The target was an IS605-family transposase from Pseudomonadota, possibly a single domain of it.

Target sequence: MIIRKAFKFEIMPNGAQIRRMKQFCGCSRFVFNQALAWQNEQYGQDNSVKFSYTKIANLLPQWKKELLWLKGCHSQVLQQSLKDLESAFKNFFQKRSGFPKFKKKGLKENFRFPQGCKLEQQNNRLYLPKIGWIRYRNSRDVVG

Starting nanobody, numbered sequentially along the chain: EVQLVESGGGLVQAGGSLRLSCVASGIDISDDFLAWYRQPPGNERDWVATIKDGGTLYADSVKGRFTVSRDNAKNTLYLQMNSLEPEDTATYYCWDNDDGIWGQGTLVTVSS

The two are predicted to dock like this:
């Protein structure tokens, strides 16, 4: 059996890293919301249409051509945003939640990397792809 | 009081043009994720166009005919609709996704 633990730390990014992290948050929120808008329009045209992560993910190259600022965000962050929308639809169809809602700016903005992060506990720093190494405050020790 | 108010709708012949406006008050829509939607009679609201910063996206049904733009100094979102078809008949709504606010809509009727 695999046991998974989560830990929360305060990071200390520099100014350039802060700007990029805010950019990733904005891109993640946009992709989620635009994919939801697109999916709803497709469903309105054909009520038999089902959500397909692969079909929506194939739109990302087209969106990057029209919205050049999306190219500044790591592709895995954008893909993970679509996985979040997939989960929201799955929960809706399983009657575990209401219909997926648009995300608002400034409220619990986040992004996720599914892989490529590195943790160097000896030096209290974390590597995030395209952002780099960030030191963190070890405000509480975690014993594993 | 926060409002989005659409205007510019009306009756137009097929092949004609209209420009819709959506004026925001009580909020600043500069650089917001804004969109136009439309609701044909007896149908659900459908996404039409998106603008975020300087980039735009369009539904396939309107691409090449409609242009979304904004004037941040006037706090106004626009939809220029050209080569109108009877299928474009709908109530058009502006949507500020960042603030979660709809306008009240403006009716566009395209006659053949």
């Amino acid at each position: 059996m695999i046991i998974r633990k989560a830990f929360k730390f305060e990071i200390m990014p520099n100014g350039a890293q802060i700007r990029r992290m805010k950019q990733f948050c904005g891109c993640s929120r946009f992709v989620f919301n635009q994919a939801l808008a697109w999916q709803n329009e497709q469903y309105g045209q054909d009520n038999s249409v089902k959500f397909s992560y692969t079909k929506i993910a194939n739109l990302l190259p087209q969106w990057k051509k029209e919205l050049l600022w999306l190219k500044g965000c790591h592709s895995q962050v954008l893909q993970q945003s679509l996985k979040d929308l997939e989960s929201a639809f799955k929960n809706f169809f399983q009657k575990r939640s209401g219909f997926p809602k648009f995300k608002k700016k400034g409220l619990k903005e986040n992004f996720r990397f599914p892989q490529g992060c590195k943790l160097e506990q000896q030096n209290n720093r974390l590597y995030l792809p395209k952002i780099g190494w960030i030191r963190y405050r070890n405000s509480r020790d975690v014993v594993g | 009081e926060v409002q989005l108010v659409e205007s510019g709708g009306g009756l137009v012949q097929a092949g004609g043009s209209l420009r819709l406006s959506c004026v925001a008050s009580g909020i600043d829509i500069s650089d917001d994720f804004l969109a136009w939607y439309r609701q044909p009679p007896g149908n659900e609201r459908d996404w039409v166009a998106t603008i975020k910063d300087g980039g735009t996206l369009y539904a396939d049904s309107v691409k090449g005919r409609f242009t979304v733009s904004r004037d941040n100094a006037k706090n106004t979102l626009y939809l220029q609709m050209n080569s109108l078809e009877p299928e474009d008949t709908a109530t058009y709504y502006c949507w500020d996704n960042d603030d979660g606010i709809w306008g009240q809509g403006t009716l566009v009727t395209v006659s053949s």

Every structure and every effect on binding described here was computed, and none was measured in an experiment.

Round 1 made T50K and T56F in CDR2 of the starting design, the initial reference. T50 had packed on target F30 and hydrogen-bonded to target Q34, while T56 only brushed target E66 and L67. Predicted affinity was far lower, and no reliable complex emerged. A long, charged lysine may not have fitted the threonine's site, though the added phenylalanine could also have interfered.

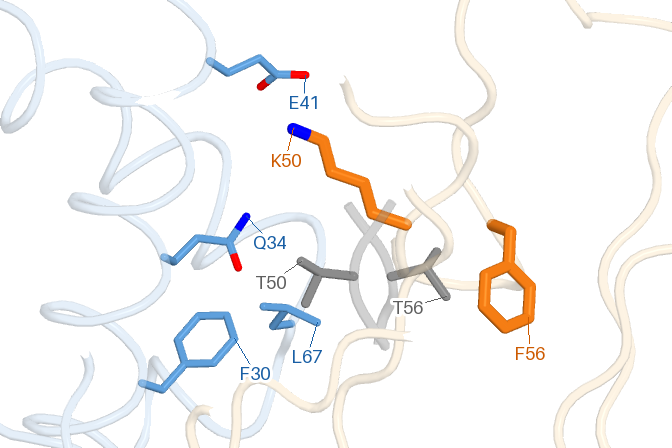
T50K and T56F near target F30, Q34, E41 and L67, with old side chains gray, new ones orange and target residues blue. In every panel, a dashed line is a polar contact in that particular model; the text follows the consensus of the predictions, so the two can differ.

Round 2 paired T50I with D98N. In CDR3, D98 had made a salt bridge to target R29 and held target K105 through packing and a backbone hydrogen bond. The pair gave much lower predicted affinity and an uncertain binding mode. Isoleucine lacks threonine's hydroxyl and asparagine lacks aspartate's charge, so either polar anchor could have been lost.

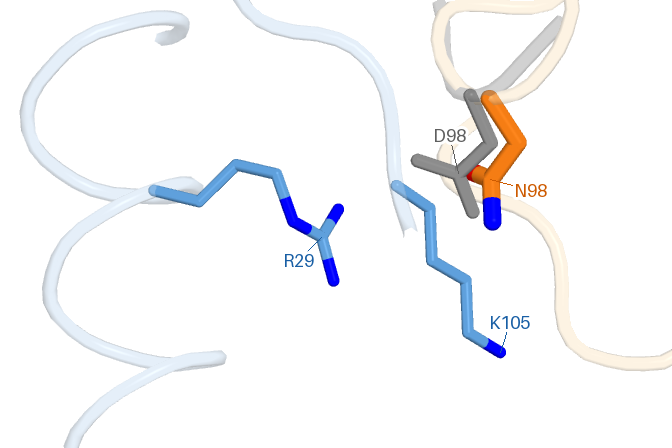
D98N beside target R29 and K105, overlaid on the reference pose.

Round 3 combined K52V and L57I in CDR2. K52 had rested on target W69, and L57 lay among target Q34, W63, E66 and L67. Predicted affinity was again far lower, with no dependable placement. Both replacements branch close to the backbone, which may have kept them from reaching the same surfaces.

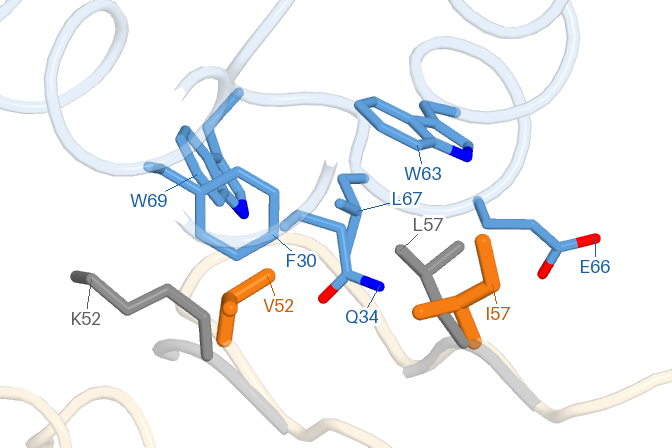
K52V and L57I on the reference pose, near target F30, Q34, W63, E66, L67 and W69.

Round 4 tried F33Y and G55S. In CDR1, F33 had packed against target F30 and N33, whereas G55 in CDR2 grazed target E66 and L67. Much lower predicted affinity followed, and the complex was too uncertain to interpret. The added hydroxyl may have crowded the interface, or the loop may have needed glycine's backbone freedom.

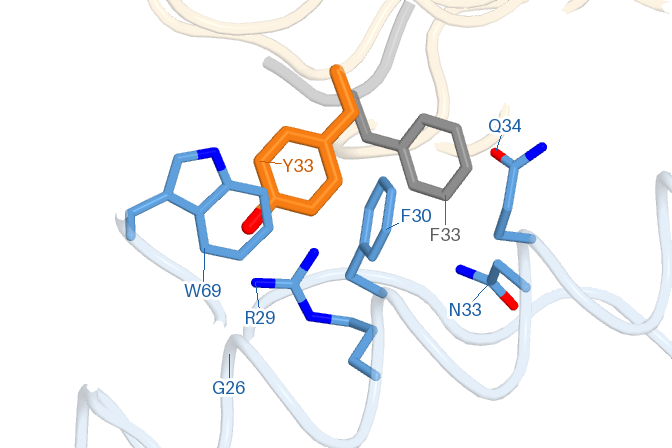
F33Y among target R29, F30, N33, Q34 and W69.

Round 5 joined K52L, at the contact with target W69, to D98N, at the salt bridge with target R29. Predicted affinity came out far lower, without a credible pose. The recurrence of D98N cast suspicion on the lost charge, but did not clear the leucine.

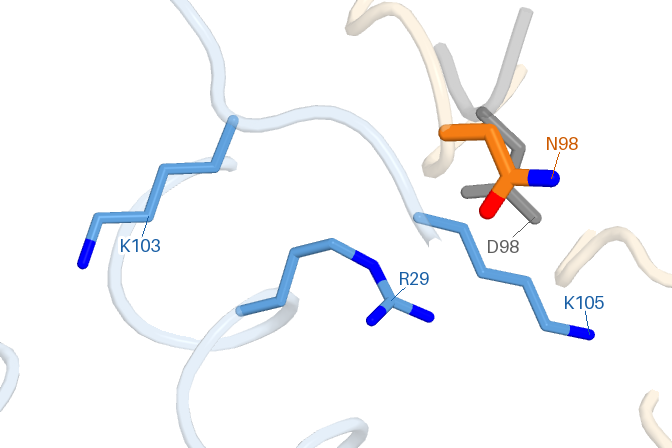
D98N with target R29, K103 and K105.

Round 6 introduced K52Y and T56E, replacing the lysine on target W69 and the threonine that skimmed target E66 and L67. This variant had much lower predicted affinity and no well-defined pose. Tyrosine may have been too bulky, or the glutamate may have been repelled by target E66.

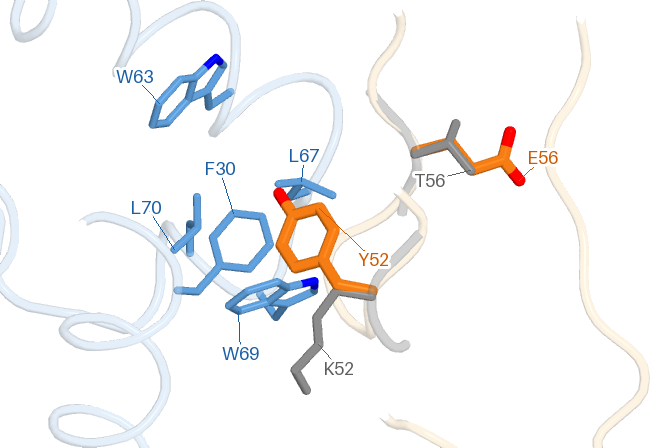
K52Y and T56E on the reference pose, near target F30, W63, L67, W69 and L70.

Round 7 made L57F and G100K. L57 had nestled against target Q34, W63, E66 and L67, and G100 in CDR3 had scarcely touched target K104. Predicted affinity was far lower, and the nanobody could not be placed reliably. A rigid ring might have overfilled the leucine's site, while the new lysine brought positive charge toward a lysine-rich target loop.

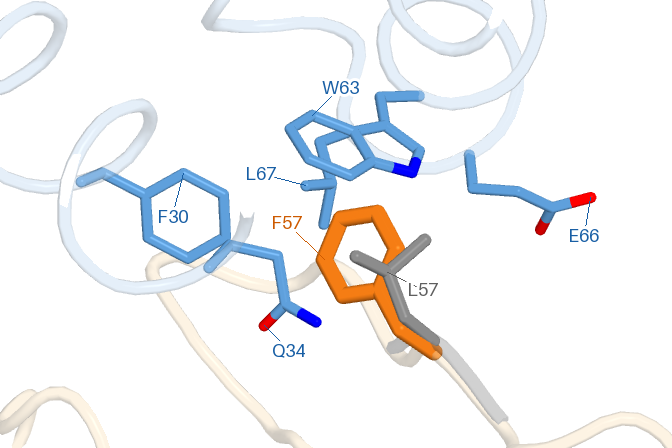
L57F on the reference pose, with target F30, Q34, W63, E66 and L67.

Round 8 put K52I against target W69 and L57I in the patch around target W63 and L67. The result was much lower predicted affinity, with the pose in doubt. As in round 3, early branching may have spoiled the packing, but the two positions could not be separated.

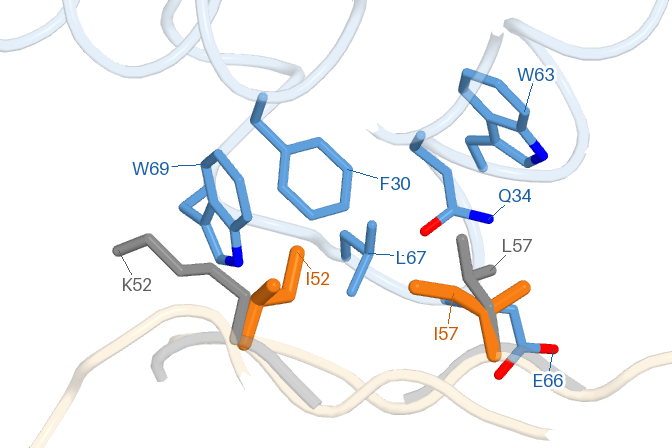
K52I and L57I on the reference pose, near target F30, Q34, W63, E66, L67 and W69.

Round 9 tested T50N and D99F. T50 had engaged target F30 and Q34, while D99 in CDR3 made only glancing contact with target K104. Predicted affinity was far lower, and no trustworthy complex formed. Asparagine can hydrogen-bond, so if position 50 was responsible, threonine's compact shape probably mattered along with its polarity.

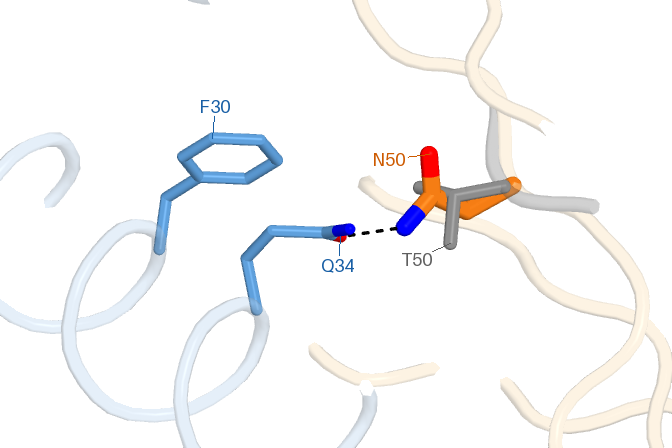
T50N beside target F30 and Q34.

Round 10 combined L57T, in the patch by target W63 and L67, with D99Q, at the light contact with target K104. Once more predicted affinity was much lower and the binding mode unresolved. A short, polar threonine would plausibly have covered less of that largely hydrophobic patch.

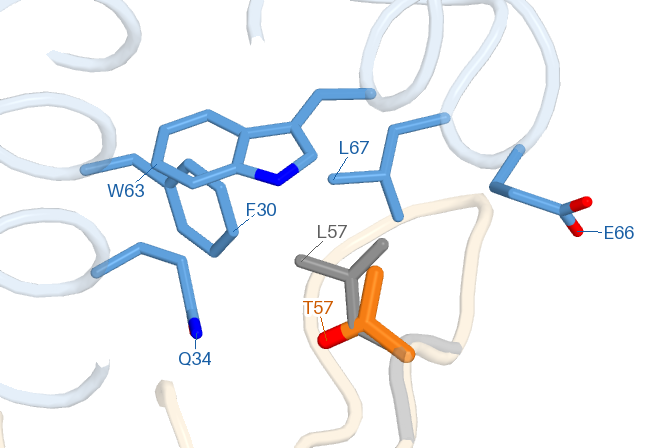
L57T on the reference pose, with target F30, Q34, W63, E66 and L67.

Round 11 brought together F33Y, at the ring lying on target F30 and N33, and D99N, at the edge of target K104. Predicted affinity was higher, and this design became the reference. Y33 kept the packing and added hydrogen bonds to the side chain and backbone of target Q34, while N99 still only brushed target K104. The hydroxyl was the likelier source of the gain, although it was not tested alone. In hindsight, G55S looked the more suspect change in round 4.

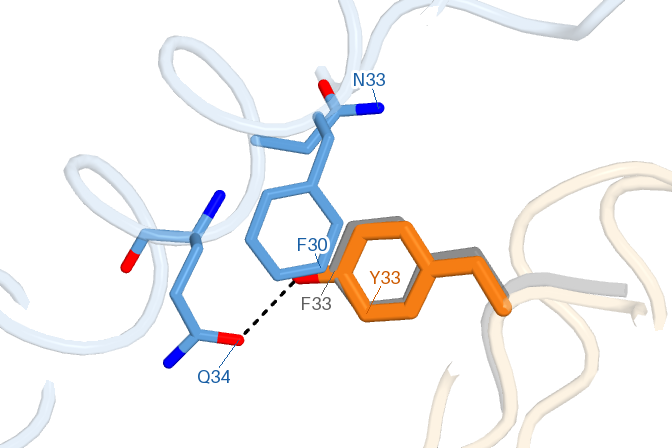
F33Y with target F30, N33 and Q34.

Round 12 made Y33N and L57T in this new reference. Y33 had packed on target F30 and N33 and bonded to target Q34, and L57 had contacted target Q34, W63, E66 and L67. Far lower predicted affinity resulted, with no convincing pose. Both changes shrank a packing side chain, probably costing hydrophobic contact.

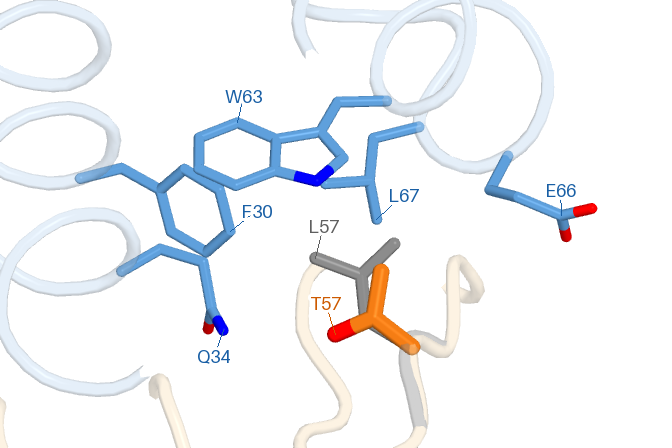
L57T overlaid on the reference pose, among target F30, Q34, W63, E66 and L67.

Round 13 tried D53G and G100S. D53 in CDR2 had packed on target W69, and G100 had grazed target K104. With higher predicted affinity, this design took over as the reference. G53 now hardly touched target W69, and S100 remained marginal. Elsewhere, binder N97 gained a hydrogen bond to target R29 and lost its packing on target N33, while binder D98 traded its backbone bond to target K105 for a salt bridge. The changed residues' own contacts did not explain the gain, which may have come from the loops resettling.

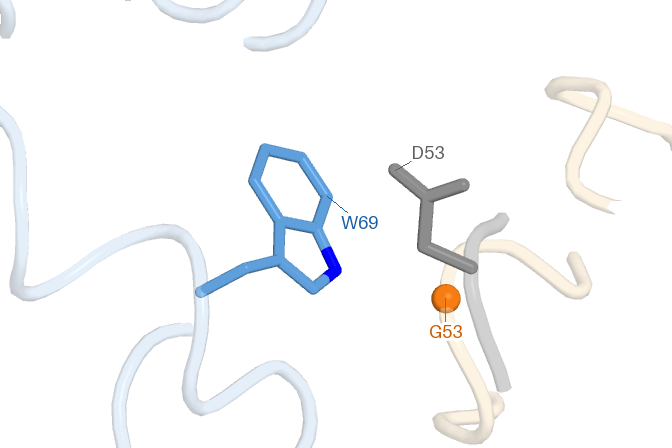
D53G beside target W69.

Round 14 paired Y33A with K52R. Y33 had engaged target F30, N33 and Q34, while K52 now packed on target F30 and W69 and made a backbone hydrogen bond with the latter. Predicted affinity was far lower. A33 retained only target F30, and R52 only its packing on target W69. The bond from binder N97 to target R29 and the salt bridge from binder D98 to target K105 also vanished. Removing the ring probably loosened the interface, and arginine kept lysine's charge without reproducing its contacts.

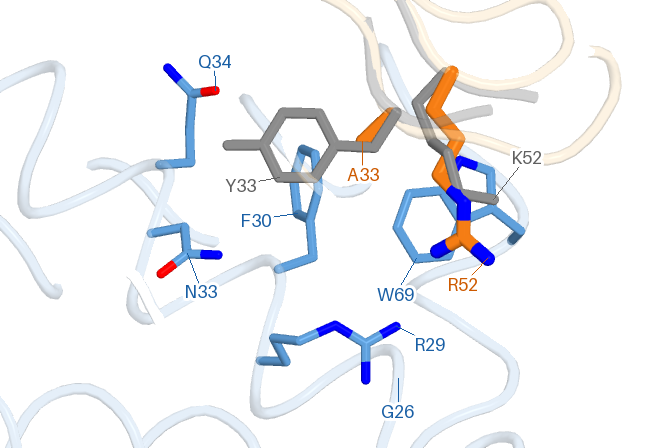
Y33A and K52R near target R29, F30, N33, Q34 and W69.

Round 15 made Y33H and N97Y. Y33 had packed on target F30 and N33 and bonded to target Q34, and N97 in CDR3 had hydrogen-bonded to target R29 and N33. The pair gave higher predicted affinity and became the reference. H33 kept the packing on target F30 and a hydrogen bond to target Q34. Y97 gave up the asparagine's bonds to pack on target N33 and F102, and binder D98 returned from a salt bridge to a backbone bond with target K105. The new ring may have more than replaced the surface that the smaller histidine relinquished, though neither change was isolated.

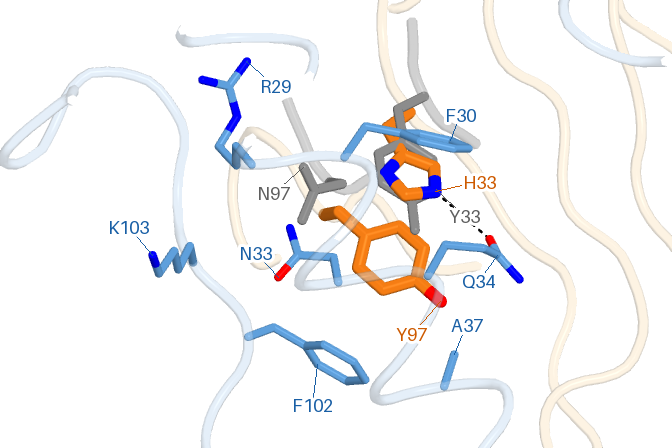
Y33H and N97Y among target R29, F30, N33, Q34, A37, F102 and K103.

Round 16 introduced G53W and Y97L. G53 had lain lightly by target W69, and Y97 had packed on target N33 and F102. Predicted affinity was much lower, and the nanobody adopted a different pose. L97 touched target N33, Q34, A37 and F102, but binder W53 found no stable partner. The bulky tryptophan or the loss of the flat tyrosine ring may have displaced the earlier fit.

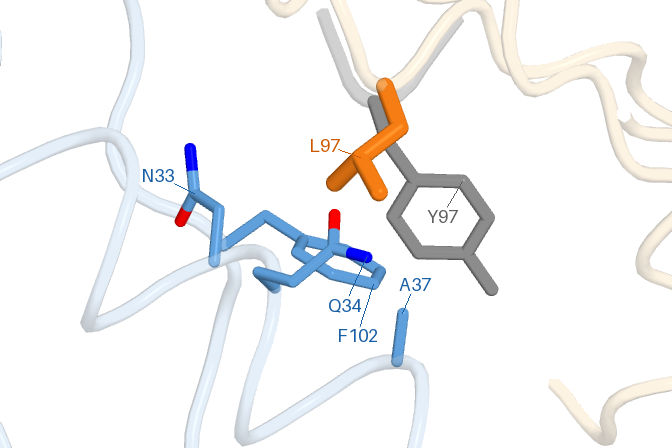
Y97L near target N33, Q34, A37 and F102, with the reference binder overlaid on the new pose.

The best design overall was that of round 15, carrying F33H, D53G, N97Y, D99N and G100S. Its predicted affinity was far higher than the starting design's, and its interface was modelled with confidence.

Final sequence: EVQLVESGGGLVQAGGSLRLSCVASGIDISDDHLAWYRQPPGNERDWVATIKGGGTLYADSVKGRFTVSRDNAKNTLYLQMNSLEPEDTATYYCWDYDNSIWGQGTLVTVSS

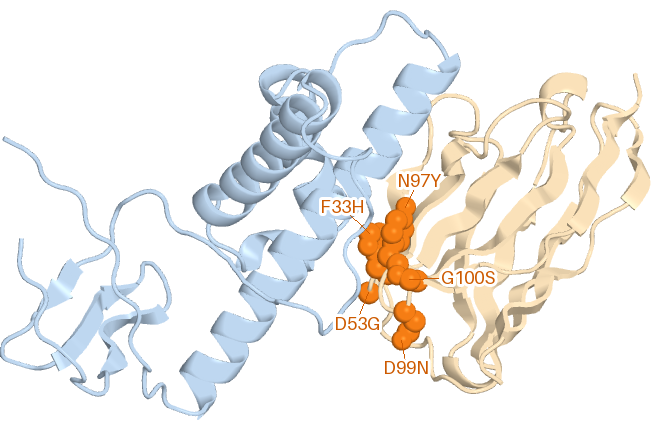
The final complex, with the target pale blue, the binder pale orange and side chains that differ from the start as orange spheres.

The predictions favored a binder that covered the target's helical face around F30 and Q34 with a ring able to hydrogen-bond at position 33, histidine or tyrosine, and a compact threonine at 50. Binder K52 lay on target F30 and W69, and binder L57 fitted against target Q34, W63, E66 and L67. Framework W47, never varied, covered target Q34, A37, W38 and E41, with binder A59 also on target E41. In CDR3, the favored arrangement set aromatic W95 and Y97 on target F102 and acidic D98 against target R29 and K105, while the peripheral positions 53, 99 and 100 accepted glycine or small polar residues.

The predictions argued against removing the ring at binder position 33, neutralizing D98, adding bulk or charge at the loop edges, or replacing T50, K52, G55 or L57, even conservatively. Because changes always came in pairs, these preferences remained inferences for any single position.